# Antibody design against a peptidyl-prolyl cis-trans isomerase

The target, from Actinomycetota (residues unprefixed): MPVKKGDTVFVHYSGKLEDGMEFDSSEGRDPLAFEVGSGQVVLGFDEAVIGMEEGEKKDVTISPENGYGEYKQELMKDFSRSMLGTNQVTEGQTVQLQTPDDQVVSATVYKLSDDVVTFDFNHPLAGKTLCFEIELVGIK

The starting Fv (heavy chain H:, light chain L:, each numbered sequentially): VH: EVQLQQSGPDLVKPGASVKISCKTSGYTSTFYIYHWVKQSHGKSLEWIGGIDFYFGYTSYNQKFKDKATMTVDKSSSTGYMELRSLTSEDSAVYYCTRSRGLIYNSFIFEYWGQGTLVTVSS VL: DIQMTQTTSSLSASLGDRVTITCSASQGISYRLNWYQQKPDGTVKLLIYYTDTLASGVPSRFSGSGSGTDYSLTISNLEPEDIATYYCQQGKSAPPTFGGGTKLEIK

Backbone model:
């Protein structure tokens, strides 16, 4: 039976950016299991498996709208370096920042200078087109 | 092959804090979640929480939200959990474990660290 | 929270036996039931995920079954290295929760 919404599927996959850089893979690992249509994976991945049959392999290209969303320049923000106190961070590091109302938000240290730290609050794959190879191993 | 190496055992006094580390080696995929699990002597395993390694998103078991703080250091492939305001009830073995980051809430714990014994002495 | 119950806390069996360990949930978990093996030295590994799918490297003498609230782990042809405590765990809803464990001893 082809995959339908509500099914649990088992897949092998590899995920690459448009430039060919691999960002995730099931190679050497157990199949990924998820419920189709439940929001457990990005929309484009969810839609890609609908209608697949066991053993089928599929290449899919997922636009940012159906992936991790569009990149938003307004989520790139500068702060005084003094905000860090004595904490040491490096460019590319993901940090958790506590807002004044006790919410925790995640950001990537985009750039460090003597006076300024720039945080990027975008999802790291925001604005990226995702290229997946998906193999349907099983349906439950 | 993925391996999780935890920091060694800690003997601490009541009221102190302890920070446990968990370093991933052997794999370069960016999408995984560190989870922390408590095992008290003679008791079952309890999930404390999970932190997305690359993106830093967290979820905590409500029971532990005022006890534990999870962080990650992407540059060293290391996750951390700090336990604060320690009491004898916090004496336990603490495990780090990992799940796939591509899926939210799958809770399939594929790789486990060796465990870290924390002993809170009065 | 979903409560997981393993009513048998310890179990003794002979080499070569077929052993079944049971696990029940306080509500339906739709096959989102995983099994873990904890060796005496404290090391833990995933054995079975999603009720009956063997994790990589797990011998075929391990199998799982179940539905709804009732699940089981079976070891056919028990071997010495199977001395361990076995935990079930539901992954249906947060927080994920574990059974109390079943310690398997070999006579």

Every structure and binding outcome here comes from computation, not experiment.

## 1. H:F31L and L:T53W

Problem: H:Phe31 in CDR-H1 rests against Phe23, Asp24, Tyr68 and Leu125. L:Thr53 in CDR-L2 touches Phe10 and hydrogen-bonds to Lys140. Does this design at least match the start?

Solution: Yes, its predicted binding is far better, and it becomes the parent sequence. H:Leu31 keeps only Phe23 and Asp24. L:Trp53 loses the hydrogen bond but covers Phe10, Pro31, Val137 and Gly138. Its broad ring plausibly suits this nonpolar patch, although either substitution could be responsible.

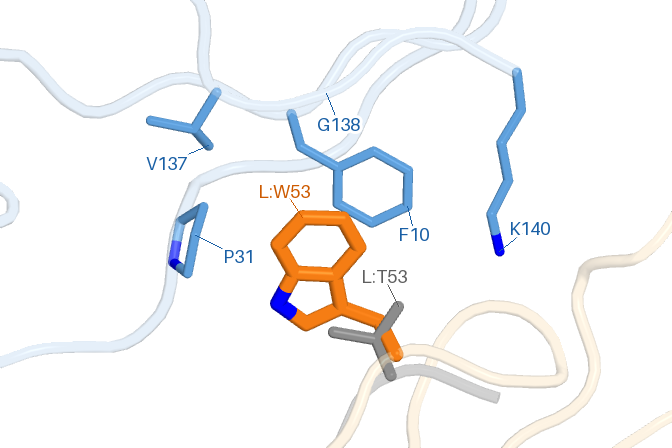
L:T53W, old side chain gray and new orange, with target Phe10, Pro31, Val137, Gly138 and Lys140 in blue. Only one of the repeated predictions is pictured each time, with dashes for its possible hydrogen bonds; the text goes by what most predictions agree on, which may be fewer bonds.

## 2. H:S29E and H:Y104W

Problem: H:Ser29 in CDR-H1 hydrogen-bonds to Asp24, while H:Tyr104 in CDR-H3 pairs backbones with Gln40. True or false: these substitutions weaken binding.

Solution: False; predicted binding barely shifts, and the parent sequence stays. H:Glu29 pairs backbones with Asp24. H:Trp104 keeps the Gln40 bond, which probably needs no particular side chain.

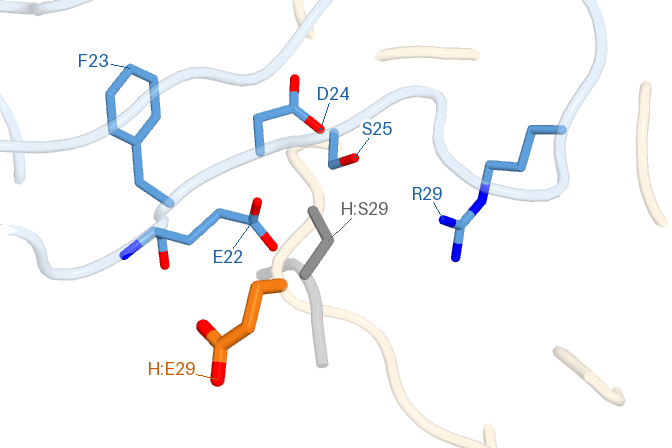
H:S29E beside target Glu22, Phe23 and Asp24.

## 3. H:T58N and H:R98Y

Problem: H:Thr58 in CDR-H2 hydrogen-bonds to Gln96, and H:Arg98 in CDR-H3 lies near the likewise positive Arg29. Would you keep this design or drop it?

Solution: Either way; modelled binding holds level, so the parent sequence stays. H:Asn58 touches Gln96 and bonds to Ser106, while H:Tyr98 hardly reaches Arg29. Lost CDR-H2 backbone bonds may offset any relief from repulsion.

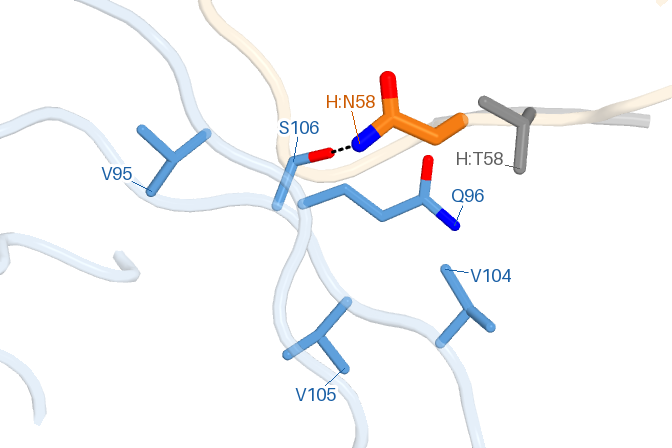
H:T58N beside target Gln96 and Ser106.

## 4. H:F55S and H:Y104K

Problem: H:Phe55 in CDR-H2 lies against His123, Pro124 and Leu125, its backbone bonded to Ser106. H:Tyr104 holds Gln40. In which direction do these substitutions push binding?

Solution: Upward, by prediction, making this the parent sequence. H:Ser55 only grazes the target, while H:Lys104 keeps its Gln40 contacts and adds a backbone hydrogen bond there. CDR-H3 may sit better, but neither substitution is tested alone.

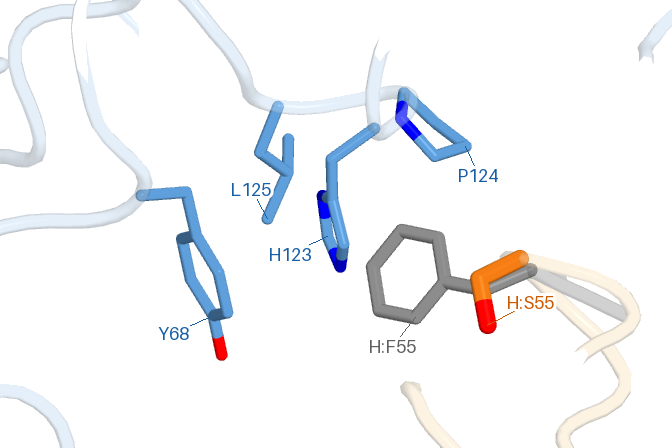
H:F55S beside target His123, Pro124 and Leu125.

## 5. H:L31W and H:Y54P

Problem: H:Leu31 now touches Phe23, Asp24 and Leu125, and H:Tyr54 in CDR-H2 covers Pro124 and Leu125. Should this design be considered a downgrade?

Solution: Yes, a predicted downgrade, and it is dropped. H:Trp31 reaches Tyr68 but loses Asp24, including a backbone bond. H:Pro54 loses Leu125. Tryptophan's bulk or proline's rigid backbone may spoil the fit.

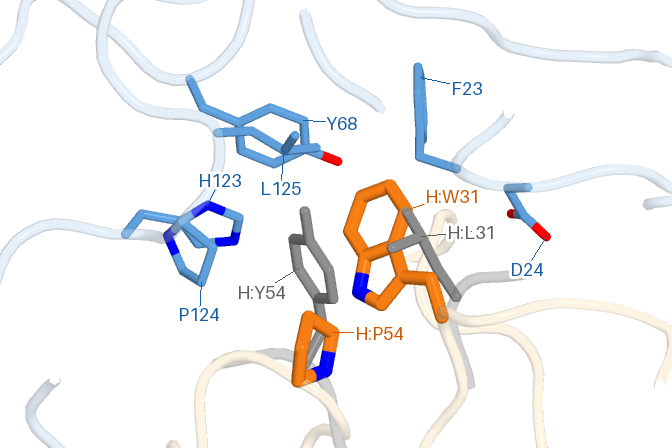
H:L31W and H:Y54P among target Phe23, Asp24, Tyr68, Pro124 and Leu125.

## 6. H:R100H and L:W53V

Problem: H:Arg100 in CDR-H3 lies along Arg29 and Leu32 and hydrogen-bonds to the Asp30 backbone. L:Trp53 covers Phe10, Pro31 and Val137. Does replacing them damage binding?

Solution: It does; computed binding suffers, and the parent sequence stays. H:His100 bonds to Arg29 instead of Asp30, and L:Val53 retains only Phe10. Both replacements may be too short for their sites.

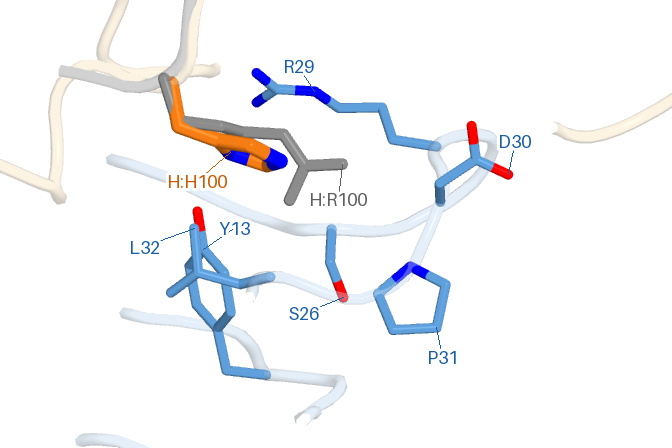
H:R100H beside target Arg29, Asp30 and Leu32.

## 7. H:Y54R and H:R100E

Problem: H:Tyr54 covers Pro124 and Leu125, while H:Arg100 sits against Arg29 despite their like charges. Is this design at least as good as the parent sequence?

Solution: No, it falls short in prediction and is dropped. H:Glu100 gains a salt bridge to Arg29 and a hydrogen bond to Tyr13, but loses the Asp30 bond and approaches negative Asp24. H:Arg54 brings charge against nonpolar Pro124 and Leu125. Either cost could outweigh the salt bridge.

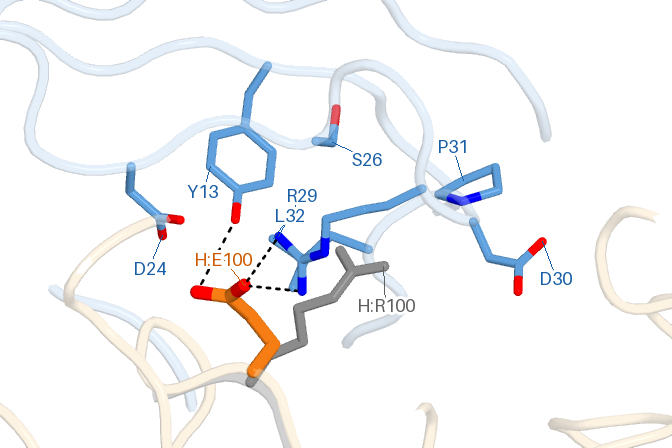
H:R100E among target Tyr13, Asp24, Arg29 and Asp30.

## 8. H:R100K and L:D52M

Problem: H:Arg100 contacts Arg29, Asp30 and Leu32, and L:Asp52 in CDR-L2 forms a salt bridge with Lys140. True or false: this design binds more weakly.

Solution: True, it is predicted to be far weaker and is discarded. H:Lys100 keeps Asp30 and Leu32, but stays near Arg29's charge without nestling against it. Neutral L:Met52 merely touches Lys140. The lost salt bridge is a plausible cause, though not an isolated one.

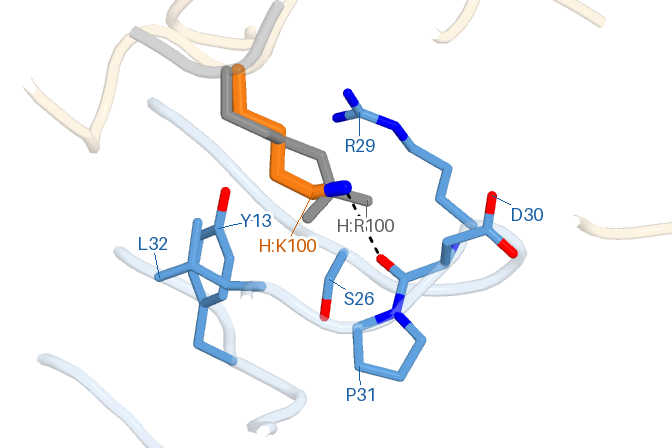
H:R100K beside target Arg29, Asp30 and Leu32.

## 9. H:L102E and H:K104N

Problem: In CDR-H3, H:Leu102 sits among Tyr13, Leu32, Phe45 and Phe132, and H:Lys104 pairs backbones with Gln40. Keep these substitutions or drop them?

Solution: Drop them; modelled binding suffers greatly. H:Glu102 leaves the hydrophobic pocket for Tyr68 and His123, probably because burying a charge is costly. H:Asn104 trades Gln40 for Leu32 and the Ala33 backbone, suggesting a displaced loop.

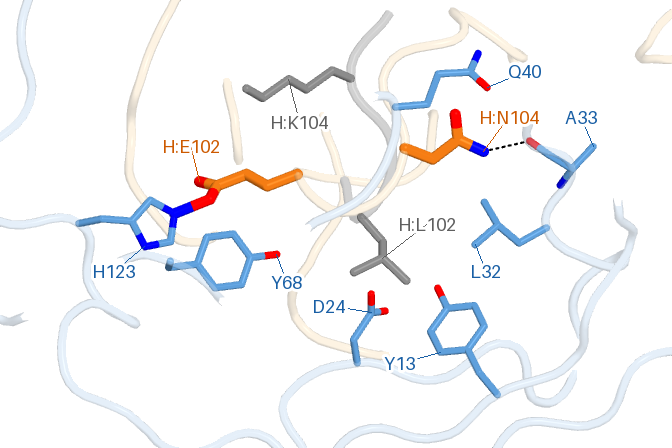
H:L102E and H:K104N among target Tyr13, Leu32, Ala33, Gln40, Tyr68 and His123.

## 10. H:T30I and H:Y54L

Problem: H:Thr30 in CDR-H1 only brushes Phe23 and its neighbours, while H:Tyr54 covers Pro124 and Leu125. Which way does binding move?

Solution: Upward in the model, and this becomes the parent sequence. H:Ile30 rests on Phe23 and pairs backbones with it, while H:Leu54 keeps Pro124 and Leu125. Elsewhere, framework H:Lys74 bonds to Thr94, and H:Tyr111 to Arg29. Aliphatic side chains likely suit both nonpolar patches.

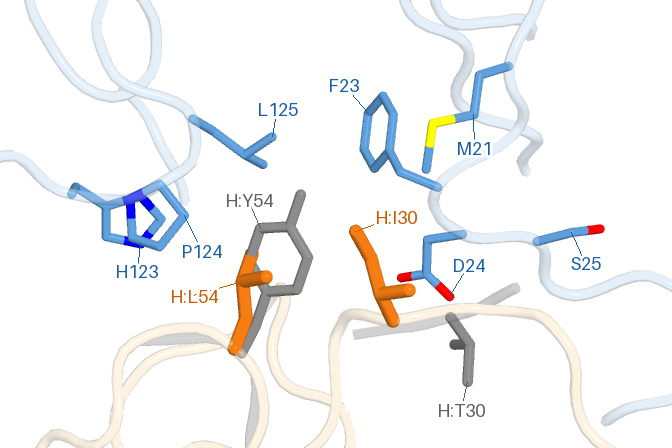
H:Y54L and H:T30I with target Phe23, Pro124 and Leu125.

## 11. H:Y27H and H:N105T

Problem: H:Tyr27 in CDR-H1 hydrogen-bonds to Asp24 and Arg29, and H:Asn105 in CDR-H3 skims Gln40. Is replacing them a downgrade?

Solution: No, the prediction is essentially a lateral move, and the parent sequence stays. H:His27 has no lasting target contact, and H:Thr105 still skims Gln40. The tyrosine's bonds may add little over bonds to water.

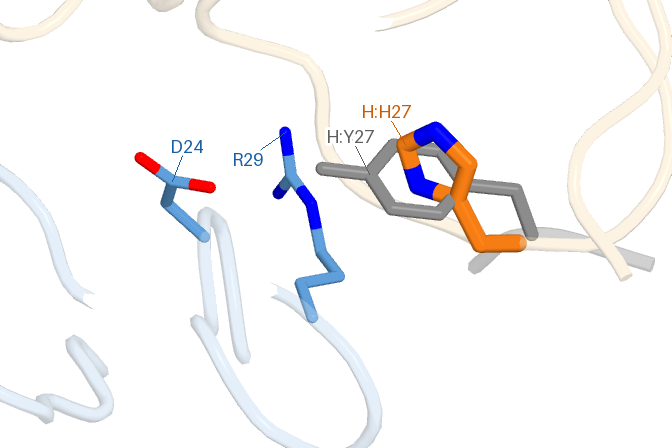
H:Y27H with target Asp24 and Arg29.

## 12. H:S29M and H:G56T

Problem: H:Ser29 touches Asp24, and the backbone of H:Gly56 in CDR-H2 bonds to Gln96 and Ser106. Do these substitutions harm binding?

Solution: They don't; predicted binding is stable, and the parent sequence stays. H:Met29 adds Glu22 and Phe23. H:Thr56 keeps the backbone bonds, leans on Thr94 and Gln96, and adds a bond to Ser106. The contacts don't explain the lack of gain.

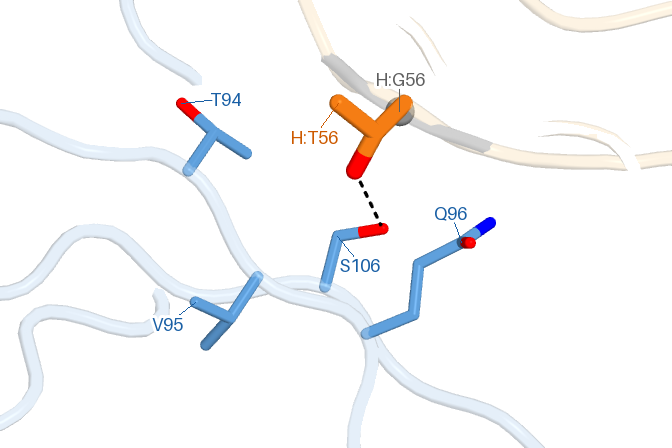
H:G56T beside target Thr94, Gln96 and Ser106.

## 13. H:G56L and H:Y111Q

Problem: H:Gly56 bonds to Gln96 and Ser106, and H:Tyr111 in CDR-H3 to Arg29. Does this design clear the bar set by the parent sequence?

Solution: Yes, it matches it in computed binding, without replacing it. H:Leu56 lies along Thr94, Val95 and Gln96 but loses Ser106, while H:Gln111 scarcely meets Arg29. Added packing may balance the lost bonds.

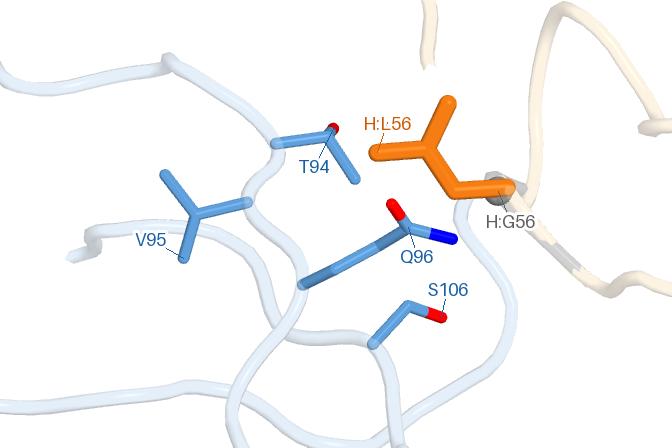
H:G56L beside target Thr94, Val95, Gln96 and Ser106.

## 14. H:G56H and L:Y49I

Problem: H:Gly56 bonds to Gln96 and Ser106. Framework L:Tyr49 touches Phe10, Asp30 and Ala33 and bonds to the Pro31 backbone. True or false: replacing them weakens binding.

Solution: False; expected binding hardly changes, and the parent sequence stays. H:His56 touches Thr94 and keeps the Gln96 bond, while L:Ile49 retains only Asp30. L:Tyr50 takes over Ala33, perhaps compensating in part.

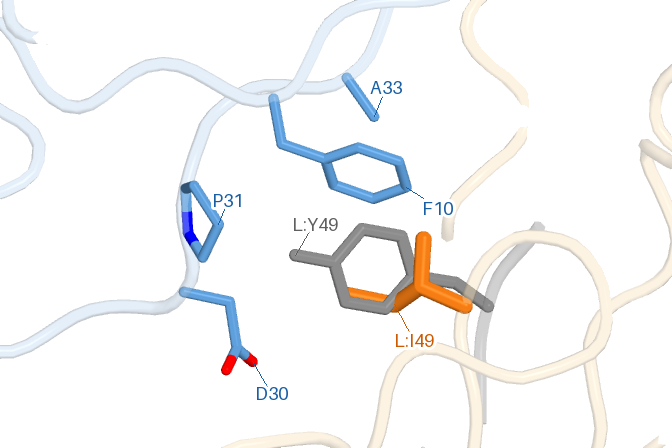
L:Y49I beside target Phe10, Asp30, Pro31 and Ala33.

## 15. H:G56V and H:R100Y

Problem: H:Gly56 bonds to Gln96 and Ser106, and H:Arg100 contacts Arg29, Asp30 and Leu32. Would you keep or drop this design?

Solution: Either way; predicted binding is about level, and the parent sequence stays. H:Val56 touches Thr94 and keeps Gln96 but loses Ser106. H:Tyr100 preserves both the packing against Arg29 and Leu32 and the Asp30 bond, adding Tyr13 and Ser26. Histidine, glutamate and lysine each lose part of that combination, which may explain why tyrosine is tolerated.

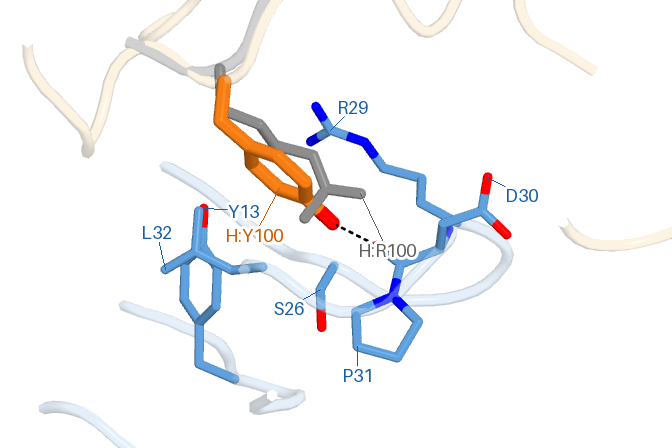
H:R100Y among target Tyr13, Ser26, Arg29, Asp30 and Leu32.

## The final design

Design 10 is the best overall, with predicted binding far better than the start. It carries H:T30I, H:F31L, H:Y54L, H:F55S, H:Y104K and L:T53W.

Its sequence: VH: EVQLQQSGPDLVKPGASVKISCKTSGYTSILYIYHWVKQSHGKSLEWIGGIDFLSGYTSYNQKFKDKATMTVDKSSSTGYMELRSLTSEDSAVYYCTRSRGLIKNSFIFEYWGQGTLVTVSS VL: DIQMTQTTSSLSASLGDRVTITCSASQGISYRLNWYQQKPDGTVKLLIYYTDWLASGVPSRFSGSGSGTDYSLTISNLEPEDIATYYCQQGKSAPPTFGGGTKLEIK

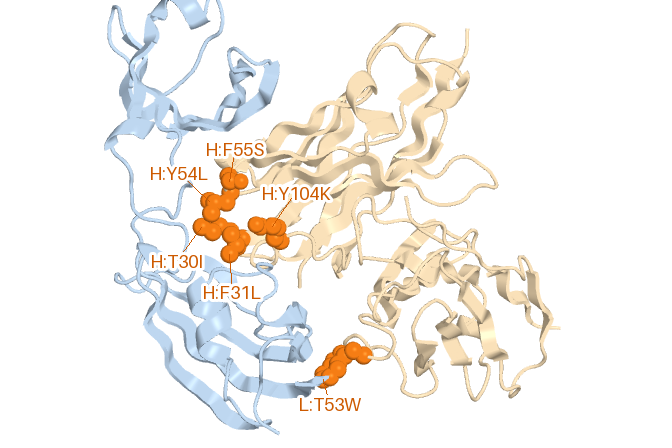
The final complex, target pale blue and binder pale orange, with side chains that differ from the start as orange spheres.

## What this target wants

Because substitutions come in pairs, preferences at single positions are inferences. The predictions favor leucine at H:102 in the hydrophobic pocket, tryptophan at L:53 over Phe10, Pro31 and Val137, and aliphatic side chains at H:30, H:31 and H:54 against Phe23, Pro124 and Leu125.

They also favor aspartate at L:52 opposite Lys140, lysine at H:104 with its backbone bonded to Gln40, and arginine or tyrosine at H:100, spanning Arg29 and Leu32 while bonding to Asp30. Serine suffices at H:55, and H:29 and H:56 accept varied side chains without evident gain.

The predictions argue against charge at H:102 or H:54, pairing tryptophan at H:31 with proline at H:54, shrinking L:53, and giving up the Lys140 salt bridge.